# Design review: a nanobody against ARB_00849

The target is the probable neutral protease 2 homolog ARB_00849 from Arthroderma benhamiae, and the binder is a 121-residue nanobody.

Target sequence: TNIDTSSCTQGQLDALEGALYNSAALAQAAAEAAPSNLNTVAEFFKSTSSSTVNTIVSRLQSVASESSYVDYGSTTYYCTDSMNGCSPGVLAYTLPDQNLIFNCPIYYSDLPALAQSCYEQDQATTTLHEMTHNSAVVSPFCDDLGYGYEDATSLSAAQAIQNADSYALFANGKLILHLHEKSGF

Starting design: EVQLVESGGGVVQPGGSLRLSCAASGFTLSDHVMYWYRQAAGIERELIASINPNDETSYVKSVKGRFTISRDNSENTMYLQMNSLRAEDTGLYYCATLTSKGFDSYLRLHWGQGTLVTVSS

The two are predicted to dock like this:
Amino acid sequence: TNIDTSSCTQGQLDALEGALYNSAALAQAAAEAAPSNLNTVAEFFKSTSSSTVNTIVSRLQSVASESSYVDYGSTTYYCTDSMNGCSPGVLAYTLPDQNLIFNCPIYYSDLPALAQSCYEQDQATTTLHEMTHNSAVVSPFCDDLGYGYEDATSLSAAQAIQNADSYALFANGKLILHLHEKSGF
Amino acid sequence: EVQLVESGGGVVQPGGSLRLSCAASGFTLSDHVMYWYRQAAGIERELIASINPNDETSYVKSVKGRFTISRDNSENTMYLQMNSLRAEDTGLYYCATLTSKGFDSYLRLHWGQGTLVTVSS
């Protein structure tokens, strides 16, 4: 990811670099977990076929690769809303055809770096979600067909595979809780 | 159907002025962020000016003080007043807006067809 640092305060830059690191870690962990957690794959994506699993893994690996390094890949990420695209309640937005991502003020003021509870929003999973909208990262790039656990897990298999929040929730939400249960908590 | 139609391009001498128009149909222009872009030959389109629903404007450094974006809500039309034109201002000028389908977190640029500005010297 290429960060346009000219618009960033140091605090915003630190938060965005932390979010990219955490997004890469979550996406990579989810990609590694998917083949051995088929109940969770079925819950979020409504299919456990090898084609579905391979698609999920490939897309999460692409997000992890794009997010792992600065001055790398096809995404340009702005700390602030230089295109005036923010509206009330919007955390971040993406221009898929240009591979641009912009954070809105509430991304910094309202979100923790990492949520402590499943399905709560954080900076890392918001950034992961936005990465799935970039045409150079995910092809075809994802739509927004459902937000949050209930809507995302109500989608059909064809819809879920193309839903940005399904990948974010899979990486951070139920999968994280499921892994904690297996570790004895 | 969302449509944007630019007009007012032409040939002008350095130091001259032009006023570009962007007529919008299929939406209320004043409810959207509106943009002017320019594209010189062999170069990617460059954002040069924007205006939001609150009439807050933004300009790139190379045009600030020379170009003024404005709109006329009764005509559903946006303008770009270009003064003190230079040879490097030559290019295709596009108006654009961001469109969203309500609940999407991604935005797509919708473009006009462009109007040609040539600053000859």

All structures and binding changes here are computed predictions, not measurements. Residues are numbered sequentially along each chain, without an antibody numbering scheme.

The starting design sits mainly on its CDR3 loop. Binder residues Ser105 and Leu107 form backbone hydrogen bonds with the target strand at Thr94, while Ser105 also reaches the target's His129, Glu130 and His133. To one side, the binder's Val33, Tyr35 and Ser50 meet a target loop at Met83 and Asn84. Each trial mutates the best design so far, called the parent.

## CDR3 along the target strand

Trial 1 makes Leu107Ser and Leu109Gln, replacing leucines that rest on target Gly85 and Tyr93, and on Leu95, respectively. Given these mutations, the model expects greatly diminished binding. No reliable pose emerges, plausibly because polar side chains cover this hydrophobic surface poorly.

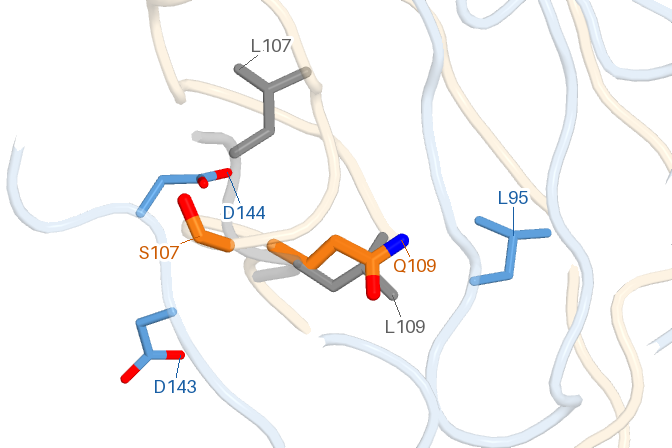
Leu107Ser and Leu109Gln near target Leu95, Asp143 and Asp144, parent overlaid, with old side chains gray, new ones orange and target residues blue. Throughout, dashed lines are the polar contacts of just the one model drawn; the text follows the consensus of the predictions, so the two can differ.

Trial 2 pairs Leu98Tyr with Arg108Met. The leucine touches target Leu95, and the arginine forms a salt bridge with Asp97. Should both be adopted, the target is predicted to be held more weakly. The pose is uncertain, and either added bulk or lost charge could contribute.

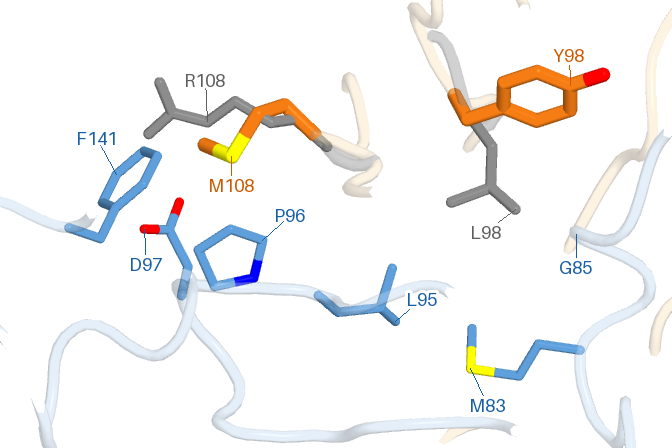
Leu98Tyr and Arg108Met with target Met83, Leu95 and Asp97.

Trial 3 combines Asp104Pro, at an acid lying against the like-charged target Asp144, with Arg108Asp, at the salt bridge to Asp97. Modeling suggests that the binder loses much of its affinity. It has no dependable placement, so the effects of backbone restriction and charge reversal cannot be told apart.

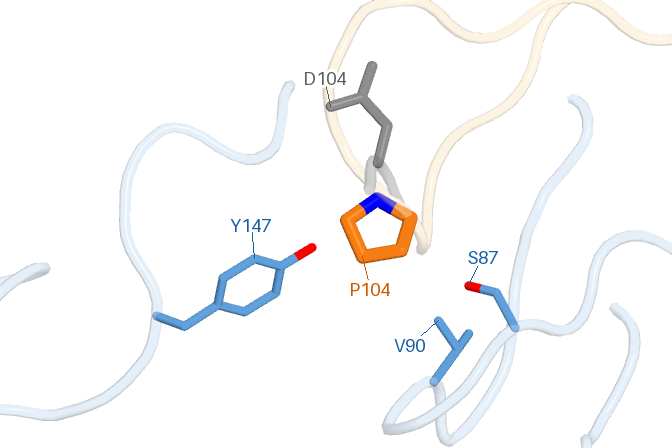
Asp104Pro with target Ser87, Val90 and Tyr147, parent overlaid.

## The histidine site and its rim

Trial 4 introduces Ser105Leu and Tyr106Lys. The serine hydrogen-bonds to target His129, Glu130, His133 and Asp144, while the tyrosine lies against Thr94, Pro96, His133, Phe141 and Asp143. In silico, affinity declines sharply relative to the parent, and the pose is unresolved. Leucine may crowd a small polar site, and lysine may replace the ring's packing poorly.

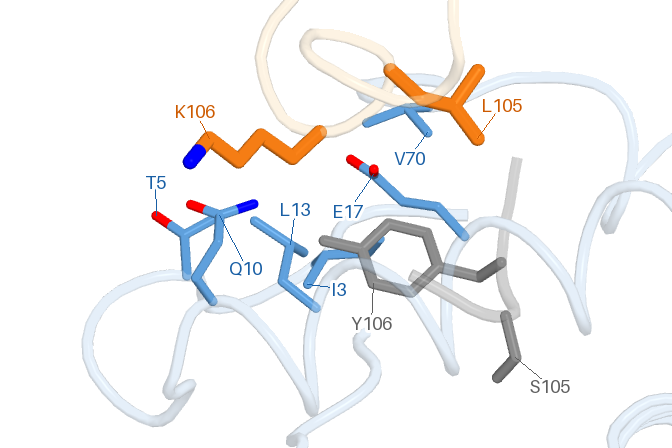
Ser105Leu and Tyr106Lys with target Gln10, Leu13 and Glu17, parent overlaid.

Trial 5 makes Asp104Pro, beside target Asp144, and Ser105Asp, at the serine bonded to the target histidines. Given this pair, the model expects diminished binding. There is no trustworthy pose to show which of the adjacent changes is responsible.

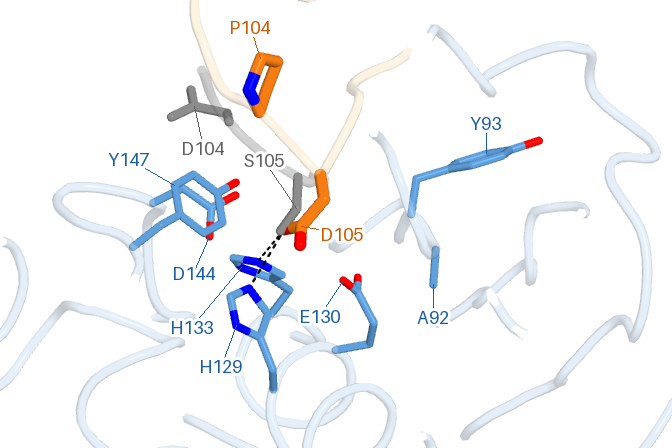
Asp104Pro and Ser105Asp with target His129, Glu130, His133 and Asp144.

Trial 6 brings together Ser50Asn, Leu98Phe and Tyr106Ser. In the parent, these positions hydrogen-bond to target Asn84, touch Leu95, and cover Pro96 and His133, respectively. With all three adopted, the predicted hold on the target is weaker. The binder finds no clear position, and lost nonpolar surface at 106 is one possible cause.

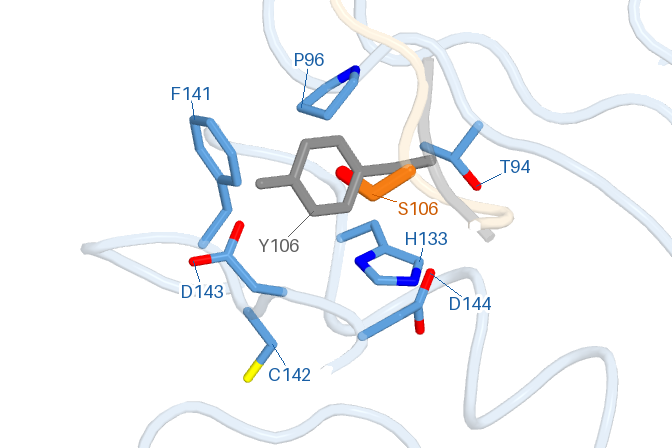
Tyr106Ser with target Pro96, His133, Phe141 and Asp143.

Trial 7 tests Val33Asn, Tyr106Leu and Arg108Asn, whose original residues meet target Asn84, the Pro96 patch and Asp97, respectively. Modeling suggests that the binder roughly retains its affinity, and the parent is kept. The pose changes, however. Asn33 hydrogen-bonds to the target backbone at Asn84 and Cys86, Leu106 moves onto target Gly85, Tyr93 and Leu95, and Asn108 has no lasting partner. The new contacts may offset those lost.

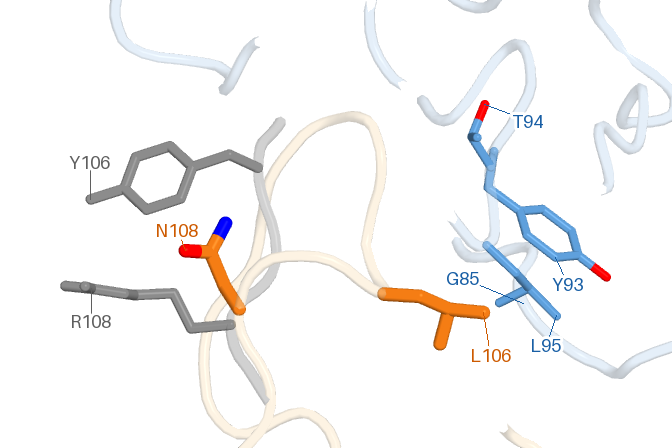
Tyr106Leu and Arg108Asn with target Gly85, Tyr93 and Leu95, parent overlaid.

Trial 8 couples Leu29Phe, at a CDR1 residue with no stable target contact, to Asp104Pro, next to target Asp144. In silico, affinity falls far below the parent's, with no settled pose. A larger residue at 29 might disturb the nanobody's own packing, but no contacts explain the loss.

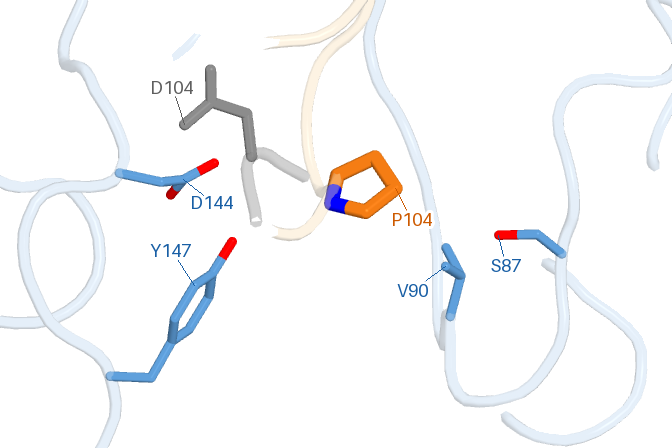
Asp104Pro with target Ser87, Val90, Asp144 and Tyr147.

Trial 9 makes Phe103Gly and Ser105Asp. Both original residues bond through their backbones to target Tyr147, and the serine also engages the histidines. Given these mutations, the model expects that binding is probably diminished. The placement is unreliable, perhaps because glycine loosens the loop.

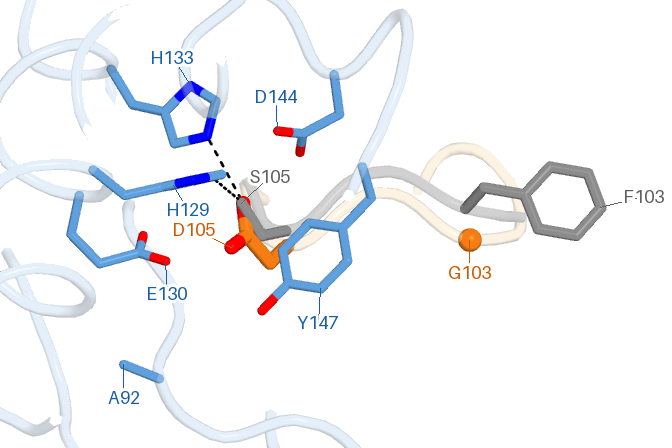
Phe103Gly and Ser105Asp with target His129, His133 and Tyr147.

Trial 10 enlarges three residues through Val33Leu, Leu98Trp and Ser105Lys, which face target Asn84, Leu95 and the histidine site, respectively. Should they be adopted, the target is expected to be held far more weakly. No convincing pose results. Lysine may be too long for its site, though either other mutation could also crowd the interface.

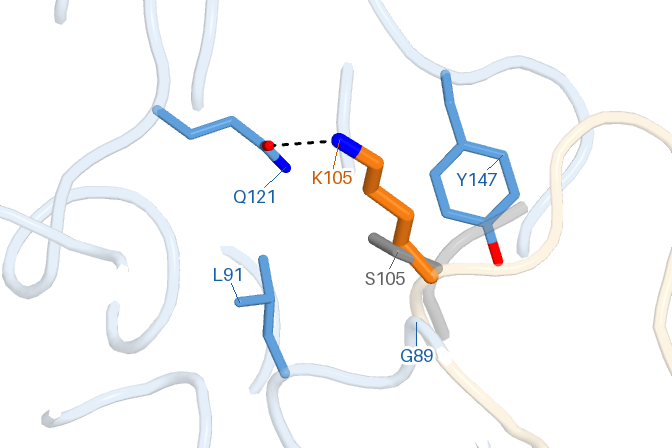
Ser105Lys with target Gly89, Leu91, Gln121 and Tyr147, parent overlaid.

## The Pro96 patch and its acidic neighbors

Trial 11 combines Tyr106Leu, at the ring covering target Pro96 and His133, with Arg108Asp, at the bridge to Asp97. Modeling suggests that affinity is about unchanged, so the parent stays. Leu106 still touches target Pro96, His133 and Asp143, implying that the ring is dispensable. Asp108 sits near the like-charged Asp97, but binder Lys101 now bridges to that acid and touches Pro96, while Leu98 gains target Met83. These additions may compensate.

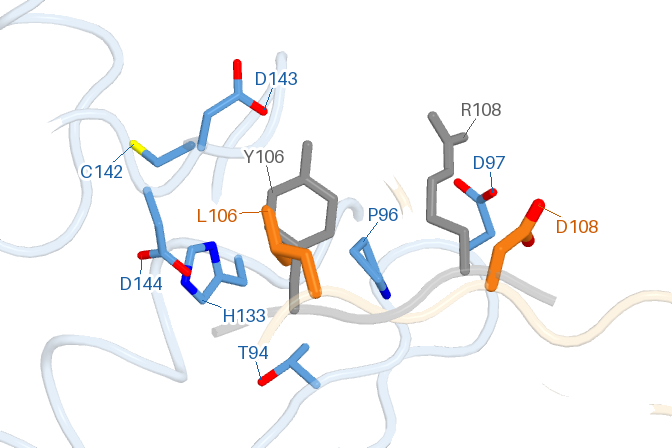
Tyr106Leu and Arg108Asp with target Pro96, Asp97, His133 and Asp143.

Trial 12 makes Lys101Arg and Tyr106Val. The parent's lysine has no persistent target contact, while its tyrosine spans the Pro96 patch and hydrogen-bonds to target Asp143. In silico, affinity improves, and this variant becomes the parent. Val106 keeps the packing on Pro96 and His133, and Arg101 forms a salt bridge with Asp143. The two seem to divide the tyrosine's job, although neither is tested alone.

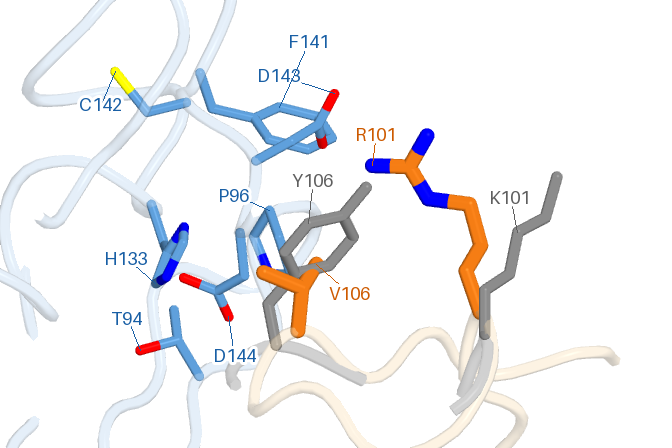
Lys101Arg and Tyr106Val with target Pro96, His133 and Asp143.

Trial 13 applies Asn52Ala, Arg101Lys and Val106Glu. The asparagine grazes target Asn84, the arginine pairs with Asp143, and the valine covers Pro96 and His133. Given these changes, the model expects much poorer binding and offers no firm pose. A carboxylate on a partly nonpolar patch flanked by acids is a likely liability, and losing arginine may add to it.

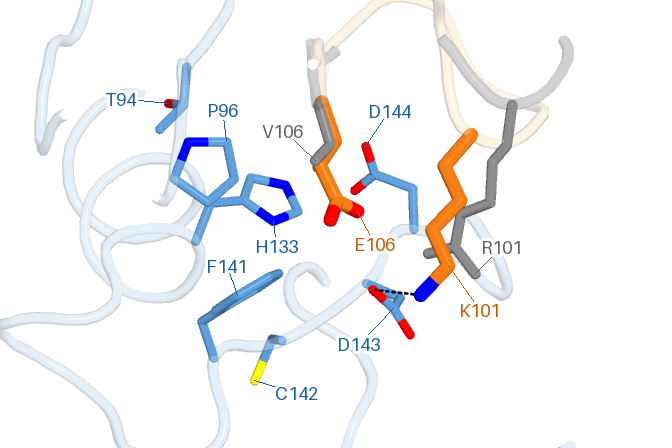
Arg101Lys and Val106Glu with target Pro96, His133 and Asp143.

## The histidine site and the flanking loops

Trial 14 rewrites consecutive residues with Asp104Tyr, Ser105Glu and Val106Ser. The aspartate lies against target Asp144, the serine bonds to Thr94, Glu130 and Asp144, and the valine rests on Pro96 and His133. With these adopted, the predicted hold is far weaker and the pose is undetermined. Crowding at 104 or 105 and lost packing at 106 are all plausible causes.

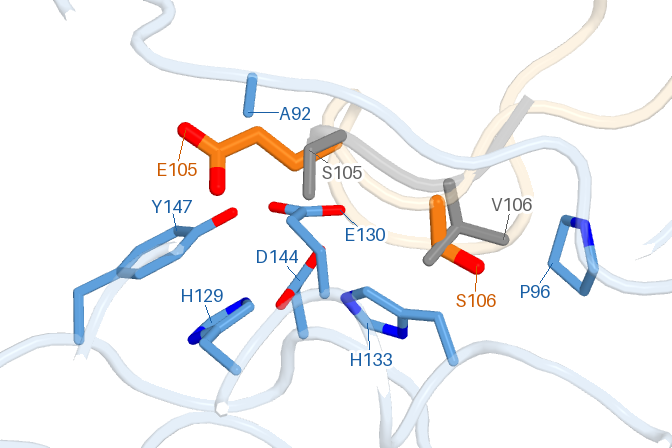
Ser105Glu and Val106Ser with target Pro96, His129, Glu130 and His133.

Trial 15 pairs Asn52Ala, at the marginal contact with target Asn84, with Ser105Asp, at the serine bonded to Glu130 and Asp144. Modeling suggests that the binder gains slightly in affinity, and both mutations are carried forward. Ala52 has no steady partner here. Asp105 keeps the Thr94 backbone bond and hydrogen-bonds to target His129, His133 and Tyr147, though repulsion from Glu130 and Asp144 may limit any benefit. Binder Arg101 switches its salt bridge from Asp143 to Asp97, which Arg108 releases, while Phe103 and Leu107 gain packing on target Asp143 and Leu95, respectively.

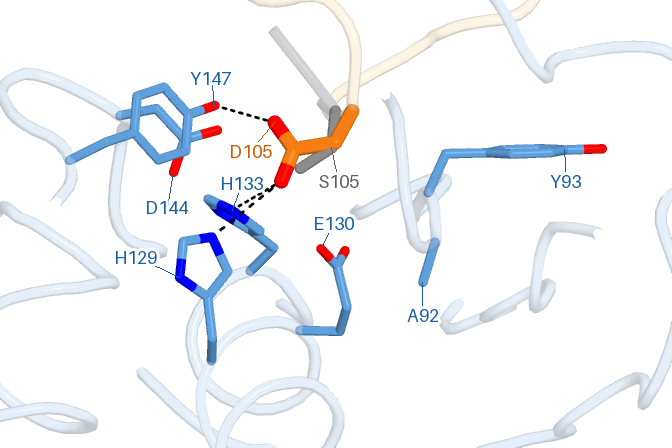
Ser105Asp with target His129, Glu130, His133, Asp144 and Tyr147.

Trial 16 combines His32Asn, at a residue without regular target contact, with Asp105Ser, at the acid bonded to the histidines and Tyr147. In silico, affinity is on par with the parent, which is retained. Asn32 gains no partner, and Ser105 bonds to target Thr94, His133 and Asp144. Both arginines resume their earlier salt bridges, the recent packing gains disappear, and binder Leu109 picks up Gln98. Serine and aspartate thus appear to support comparable arrangements.

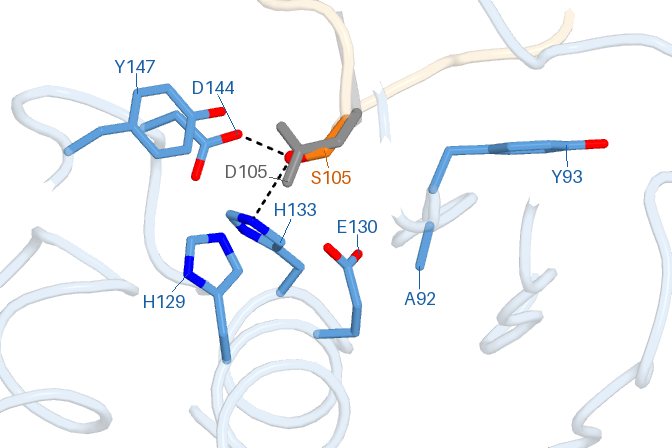
Asp105Ser with target His129, Glu130, His133 and Asp144.

Trial 17 makes His32Asn, Val33Pro and Asp104Pro. In this parent the histidine has no stable contact, the valine touches target Asn84, and the aspartate rests on Val90. Given all three, the model expects greatly improved binding, and the variant becomes the parent. The prolines keep the same partners, Asn32 has none, and Asp105 stops packing against target Glu130, so contacts do not explain the gain. The prolines may stiffen the loops in their bound shapes, and removing an acid may suit this acidic surface. Asp104Pro also appears in three losing variants, so any benefit from it seems to depend on the surrounding sequence.

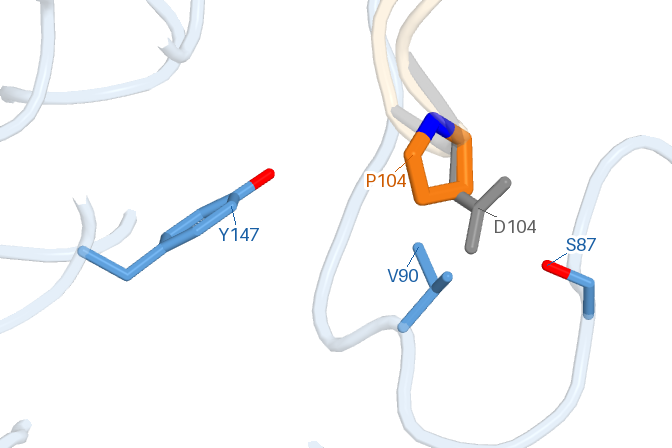
Asp104Pro with target Ser87, Val90 and Tyr147.

## The whole interface

The best design comes from trial 17 and is predicted to bind far better than the start, with a confidently modeled interface. It carries His32Asn, Val33Pro, Asn52Ala, Lys101Arg, Asp104Pro, Ser105Asp and Tyr106Val.

Final design: EVQLVESGGGVVQPGGSLRLSCAASGFTLSDNPMYWYRQAAGIERELIASIAPNDETSYVKSVKGRFTISRDNSENTMYLQMNSLRAEDTGLYYCATLTSRGFPDVLRLHWGQGTLVTVSS

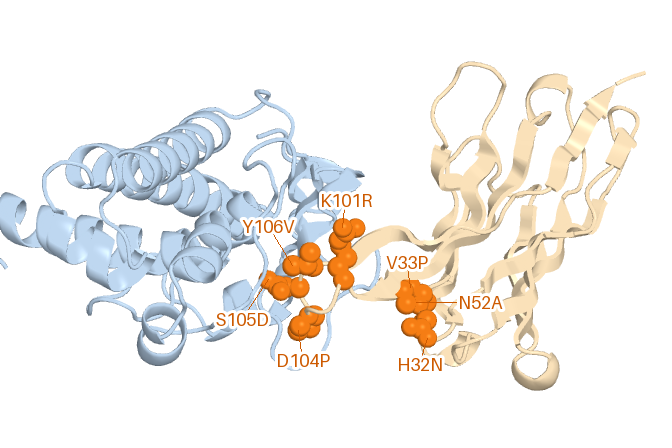
The final complex, with the target pale blue, the binder pale orange and side chains that differ from the start as orange spheres.

The predictions favor a CDR3 whose backbone pairs with target Thr94 through positions 105 and 107, with leucines at 98, 107 and 109 covering the surface around target Leu95. Position 105 suits a short polar residue, aspartate or serine, facing the histidines. Position 106 suits a hydrophobic one against Pro96 and His133, with valine sufficient alongside Arg101. That arginine can pair with target Asp97 or Asp143, while Phe103 lies over Asp143 and Asp144. At the edge, the binder's Pro33, Tyr35 and Ala52 meet target Met83 and Asn84. Prolines at 33 and 104 are favored as a set with Asn32.

The predictions disfavor variants with longer side chains at 105, serine or charged residues at 106, aromatics at 98, or polar replacements at both 107 and 109. Each of these was tried alongside other mutations, so they are patterns to avoid, with the individual causes still unproven.